The starting design is a nanobody of 118 residues, set against a Roadblock/LC7 family protein from Thiothrix. Its CDR3 loop lies against helices of the target, while CDR1, CDR2 and the framework cover the neighbouring surface.

Target sequence: MINLEHVQHVTHQLRHSVPAIESMQLLTVDGLALHRNDTGHDEDKLSALSALLYSAAQRLADFMDEDSPKGMIICIGPSAYVIARMGDELVLGLQVPADLGHPQFLQSVCNFINQHDHTFSMIH

Starting nanobody: QVQLVESGGGLVQPGGSLRLSCAASGFTFSDYWMNWYRQVPGQGLEWVTSISPGGSPRYADSVKGRFTVSRDNPKSTVSLQMNSLKPEDTGVYYCMAINTFADFEKHWGQGTQVTVSS

The two are predicted to dock like this:
């Protein structure tokens, strides 16, 4: 069972520390968005695209006979979209300036998530 | 011995200007995003502005057009030019450095007081 209140606290800490983050999407690995109202249909599309992208990356990892992807970086003009796995059940999507579209940024996000991984579930 | 030392705070009348400075030592300044936050009495920290290692600035809506952030990487300093100051800008201004490529390692200054009052 996901401890949503703690997950939202951890993601808020990240966004507060890194104001350059332009948007944040939190979803389950099967595509359920956790951080927004159903009324924002552009954000709904971004969440759906994030789920589709992660699903494709998972299928690629399965084809390569490797563990689930840690994440991915998609460079789009002056921006990058960074998708990071958050524990076993969650995916975090970050729209950032192109400066942050770098494997070292993804690694920092993953390390930040791993520091809090044991607290994302109500069962310890 | 990492240090961030803010200076340039003071008392100023509404509509006036101040220039804050933050001097950094003990770390590789050019690897860090530099940020200004402020604490208004009775409230939490509020983000004011950021500047990337390469010099690209970002501003909170409440200060956009009035404040200008800049950095000098050779001198390891970041500056905040504050124009058209309002009483709402009163607070303790903190400099913060964060390395987004080194697990969000961050350092905080001690703060400098800005008071905008008649």

Residues are numbered sequentially along each chain, without an antibody numbering scheme. On the binder, T100, F101 and F104 meet a largely hydrophobic patch around target F105. Framework residues Y37 and W47 rest on target H16 and P19, respectively.

All structures and binding effects here are calculated, and only experiments could confirm them. Each design makes swaps in the binder and is compared with the template, the best design so far.

## Design 1

Binder F101 lies against target H102, Q104 and F105, and binder F104 against L14, V18, F105, S108, V109 and F112. What follows from F101M with F104I?

The pair is predicted to be severely damaging, and no reliable binding pose emerges. Both replacements are hydrophobic, so ring shape or size probably matters at one or both positions.

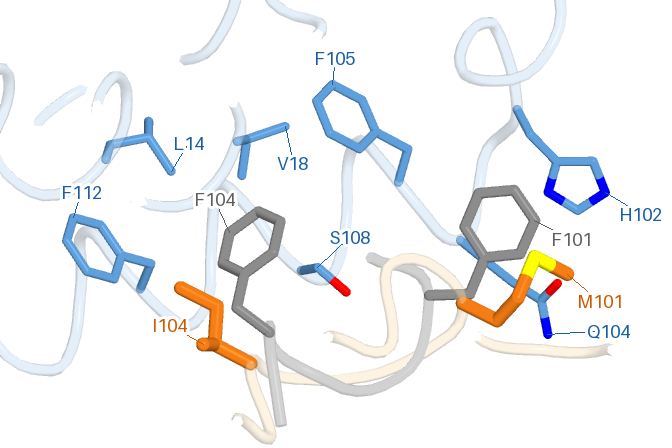
F104I and F101M are overlaid on the template's pose near target V18, H102, F105 and F112, with old side chains gray, new ones orange and target residues blue. In every panel, a dashed line is a polar contact in that particular model; the discussion ignores those that don't recur across predictions.

## Design 2

Binder F104 sits in its hydrophobic patch, and K106 hydrogen-bonds to target S17. How do F104L and K106Q fare?

Predicted affinity is lower. Q106 keeps the hydrogen bond, but L104 reaches only target V18, S108 and F112, and binder F101 slips off target F105. Leucine seems too small to cover the patch.

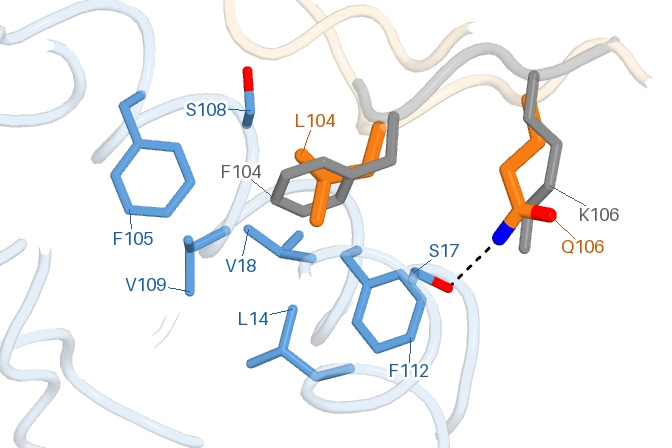
F104L and K106Q are shown with target L14, S17, V18, F105 and F112.

## Design 3

Binder T100 touches target L100 and F105, and D103 rests on and hydrogen-bonds to N111. Both backbones bond to target S108. What do T100L and D103N do?

The modelled interface improves, and this becomes the template. Both positions keep their contacts and the leucine adds target V18, although binder W33 loses target A20. Fuller hydrophobic packing may help, as may removing a charge, but the two effects cannot be separated.

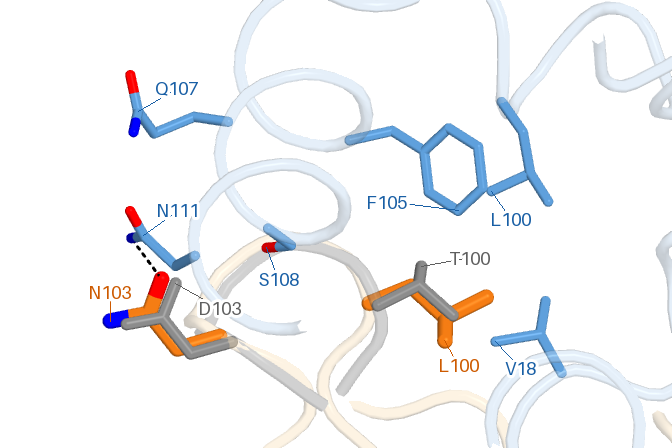
T100L and D103N appear beside target V18, L100, F105, S108 and N111.

## Design 4

Binder A102 grazes target S108, while N103 bonds to S108 and N111. What happens with A102T and N103R?

The modelled interface deteriorates sharply, leaving no trustworthy pose. A branched threonine or a long, charged arginine might crowd the target's helix.

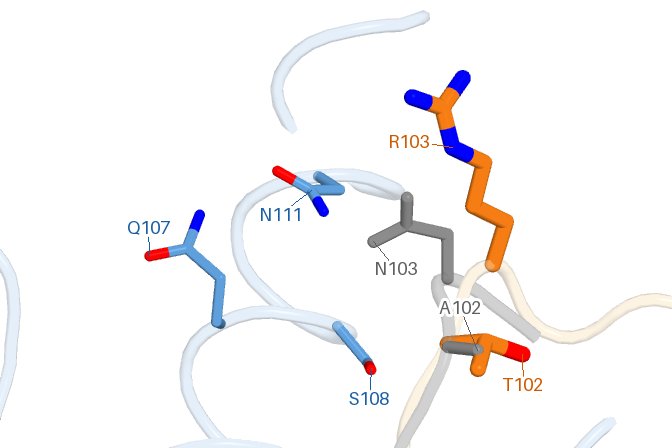
N103R and A102T are drawn with target Q107, S108 and N111.

## Design 5

Binder R58 rests on target A20 and forms a salt bridge with E22, and A102 skims S108. How do R58K and A102G compare?

They are predicted to be damaging. K58 keeps target A20 but loses the salt bridge, G102 still skims S108, and binder K106 gains packing against S17. The missing bridge or a more flexible glycine backbone could explain the decline.

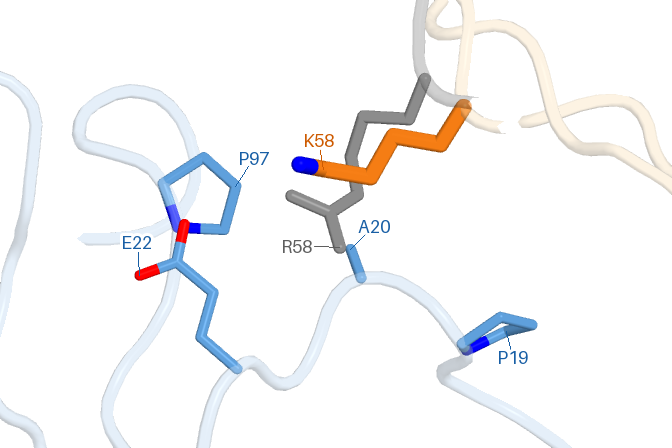
R58K is shown near target P19, A20, E22 and P97.

## Design 6

Binder R58 meets target A20 and E22, and I98 leans on S17. What is the effect of R58K with I98E?

Predicted affinity is much lower. K58 trades the salt bridge for hydrogen bonds to the backbone of target P19, A20 and I21, and binder S52 bonds to target D99. E98 only brushes S17 and P19. Placing an unpartnered charge against this uncharged stretch is plausibly costly.

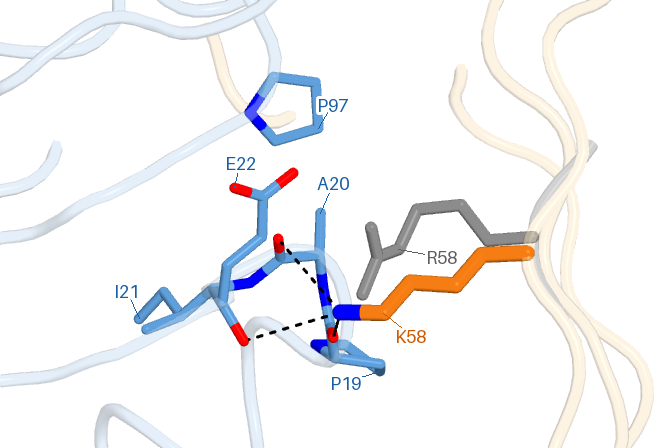
R58K appears with target P19, A20, I21 and E22.

## Design 7

Binder S50 lightly touches target P19, and K106 hydrogen-bonds to S17. Where do S50T and K106Q lead?

This combination is predicted to be advantageous and becomes the template. T50 remains in light contact with target P19, and Q106 only grazes S17, so the contacts do not explain the gain. Since K106Q can be accommodated, F104L looks the likelier cause of design 2's decline.

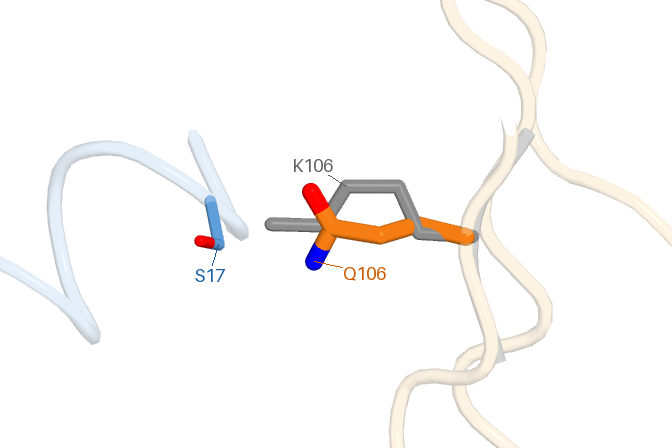
K106Q is drawn beside target S17.

## Design 8

Binder N35 brushes target P19, and I98 rests against S17. What comes of N35R and I98F?

The predicted damage is large, and the binder finds no dependable pose. Both side chains grow, possibly beyond the space available beside this part of the target.

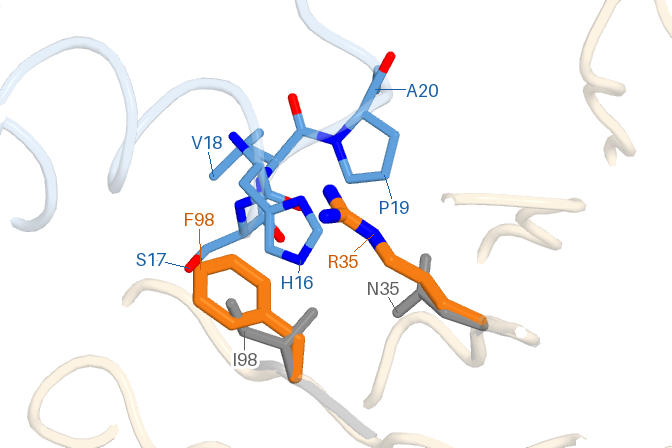
N35R and I98F are overlaid on the template's pose near target H16, S17, V18 and P19.

## Design 9

Binder R58 contacts target A20 and pairs with E22, while M96 hardly reaches S17. How does the interface respond to R58Q and M96Y?

Predicted affinity is higher, making this the template. Q58 gives up the salt bridge but stays against target A20 and hydrogen-bonds to its backbone. Y96 presses against target S17 and bonds to that residue's backbone. These neutral polar groups may together outweigh the lost bridge, which is evidently dispensable here.

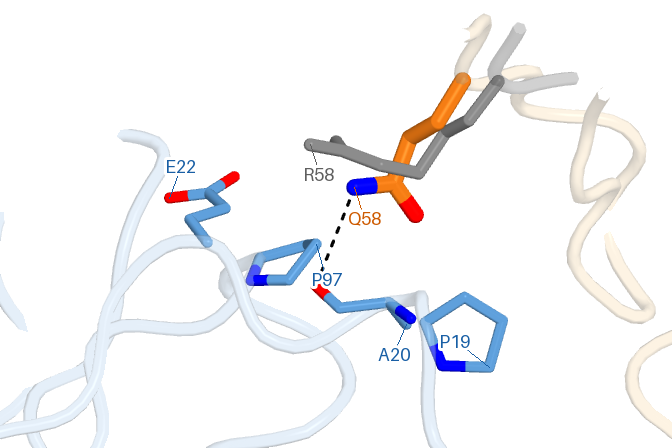
R58Q is shown with target P19, A20, E22 and P97.

## Design 10

Binder I98 lies against target S17, and A102 just reaches S108. What do I98S and A102T bring?

The modelled interface deteriorates badly, with no convincing pose. Serine would remove hydrophobic bulk, and threonine may crowd the helix. A102T also featured in design 4, but neither design isolates it.

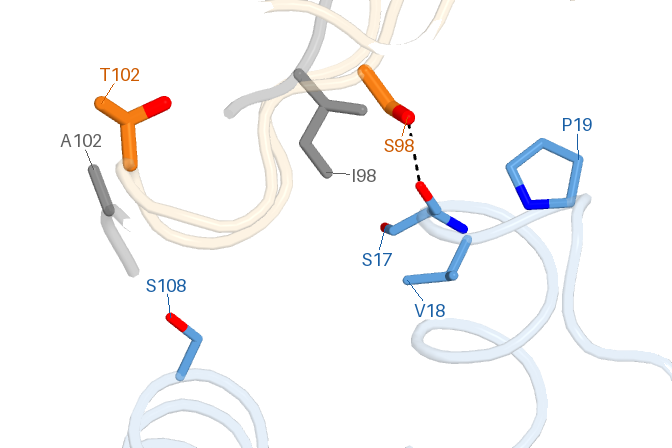
I98S and A102T appear near target S17, V18, P19 and S108.

## Design 11

Binder N103 bonds to target S108 and N111, and F104 spans the patch from L14 to F112. What results from N103E with F104L?

The swaps are predicted to be damaging. E103 preserves the asparagine's contacts, whereas L104 again loses target L14, F105 and V109. The repeat suggests that the patch favors the broad ring, though the added charge could contribute.

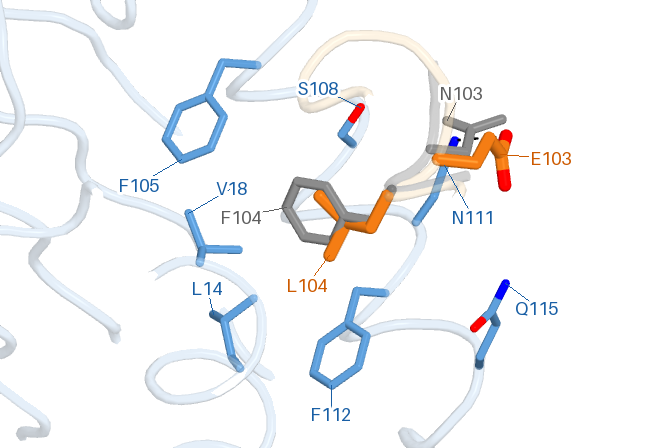
F104L and N103E are drawn with target L14, F105, S108, N111 and F112.

## Design 12

Binder Y96 bonds to the backbone of target S17, and binder L100 nestles against target V18, L100 and F105. What happens with Y96T and L100T?

Predicted affinity is far lower, and no pose can be assigned with confidence. Threonine at 100 gave a pose in the starting design, so suspicion falls on the short side chain at 96 or on the combination.

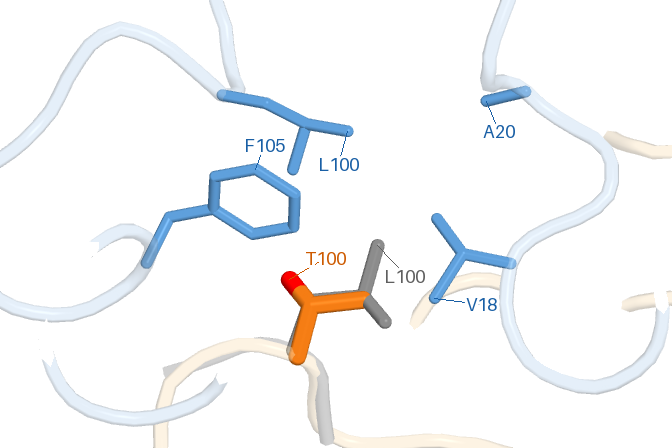
L100T is shown beside target V18, A20, L100 and F105.

## Design 13

Binder Y96 again starts against target S17, and binder L100 against target V18, L100 and F105. How do Y96S and L100F fare?

The modelled interface deteriorates greatly. F100 keeps the leucine's partners, but S96 makes no lasting contact. Binder Y37 stops packing against target H16, while binder S52 gains a bond to target D99. Serine is probably too short to replace tyrosine, and the larger ring at 100 may shift the binder.

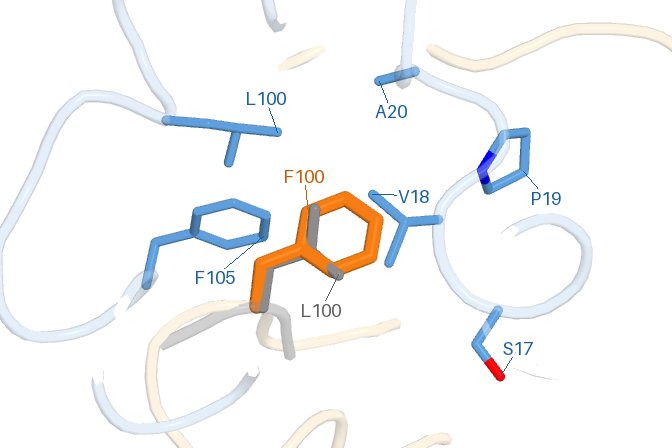
L100F appears with target S17, V18, L100 and F105.

## Design 14

Binder T50 skims target P19 and A20, and S52 skims D99. What is the outcome of T50I with S52D?

They are predicted to be strongly damaging. I50 settles against target P19, but D52 sits close to the negatively charged D99, and binder Q58 loses its hold on target A20. Repulsion between the aspartates is a likely contributor.

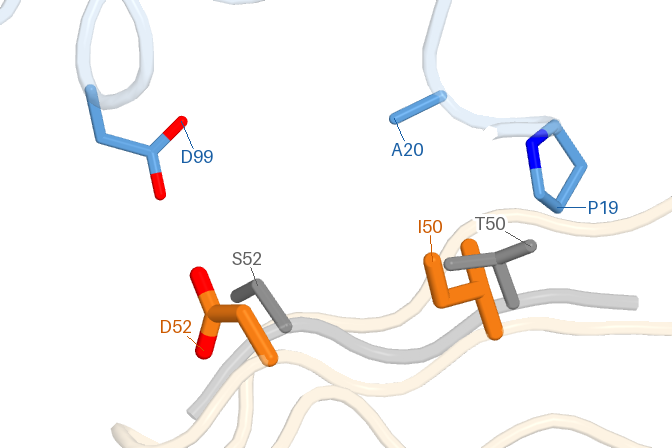
T50I and S52D are drawn near target P19, A20 and D99.

## Design 15

Binder Q58 bonds to the backbone of target A20, and F101 touches target L100, H102, Q104 and F105. What do Q58E and F101W do?

Predicted affinity is markedly lower. W101 keeps the same partners and adds a backbone hydrogen bond to target S108, but E58 has no stable contact. Glutamate cannot donate a hydrogen bond as glutamine does and may be repelled by target E22, making it the likelier cause.

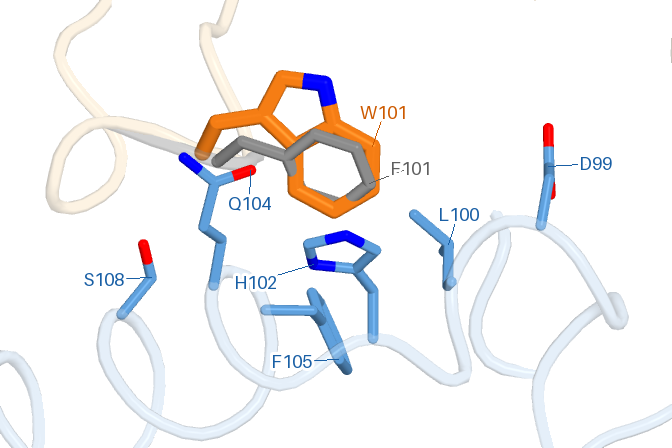
F101W is shown with target L100, H102, Q104, F105 and S108.

## Design 16

Binder W33 rests on target L100, and Q106 grazes S17. Where do W33Y and Q106E leave the design?

The modelled interface deteriorates substantially. Y33 keeps target L100 and adds a hydrogen bond to D99, while E106 loses steady contact. Binder Q58 and Y96 both lose their bonds to the target's backbone, and Y96 its packing too. The smaller ring or the new charge may alter how the binder sits.

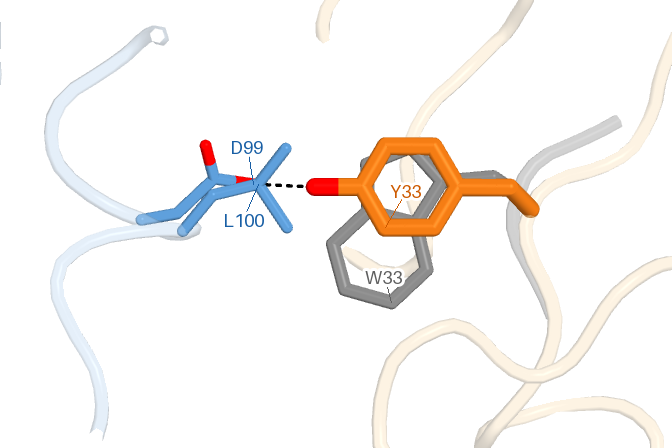
W33Y appears beside target D99 and L100.

## Design 17

Binder L100 touches target V18, L100 and F105, and N103 bonds to S108 and N111. What follows from L100F and N103Y?

The pair is predicted to be highly damaging. F100 retains its partners, and Y103 lies along target Q107, S108 and N111 but loses the hydrogen bond to N111. Binder Y96 leaves target S17, and Q58 loses its bond to A20. Extra bulk in CDR3 may lever those distant contacts apart.

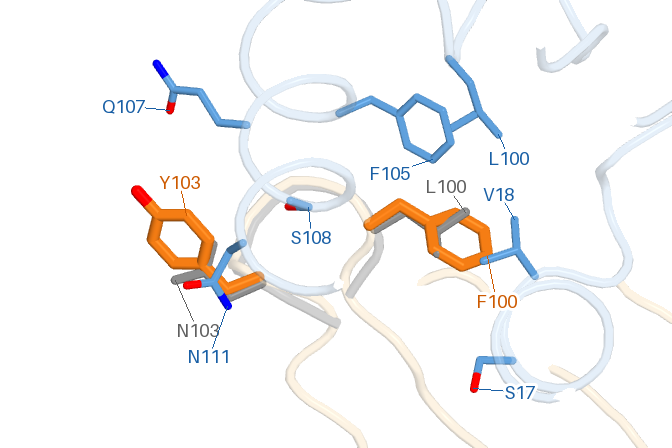
L100F and N103Y are drawn with target V18, F105, Q107, S108 and N111.

## What the target favors

Design 9 is the best overall, with a confidently modelled interface and much higher predicted affinity than the start. It carries S50T, R58Q, M96Y, T100L, D103N and K106Q.

Final nanobody: QVQLVESGGGLVQPGGSLRLSCAASGFTFSDYWMNWYRQVPGQGLEWVTTISPGGSPQYADSVKGRFTVSRDNPKSTVSLQMNSLKPEDTGVYYCYAINLFANFEQHWGQGTQVTVSS

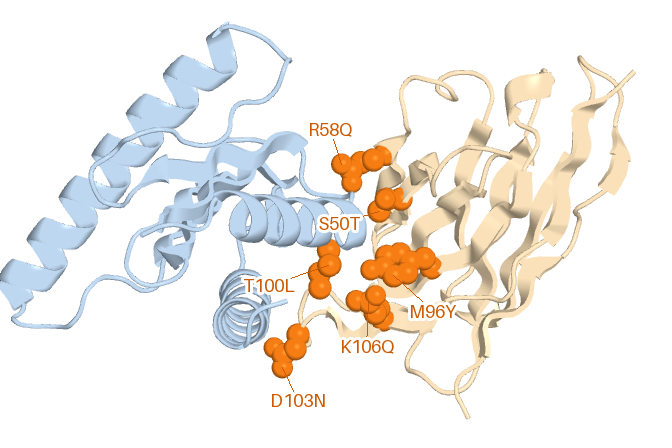
The final complex shows the target in pale blue, the binder in pale orange and side chains changed from the start as orange spheres.

The predictions favor a hydrophobic CDR3 fitted to the patch around target V18 and F105, with leucine at binder position 100 and phenylalanines at 101 and 104. Beside it, a modest polar side chain such as asparagine at 103 meets target N111. Binder Y96 and Q58 supply neutral hydrogen-bond donors for the backbone of target S17 and A20. Binder I98, W33, Y37 and W47 complete the packing against target S17, L100, H16 and P19.

Because the swaps come in pairs, preferences at single positions remain inferences. The predictions argue against shrinking binder residues 96 or 104, replacing I98 or A102, and putting large side chains at 35 or 103 or phenylalanine at 100. They also disfavor new acidic residues, especially at binder 52 and 58, near target D99 and E22.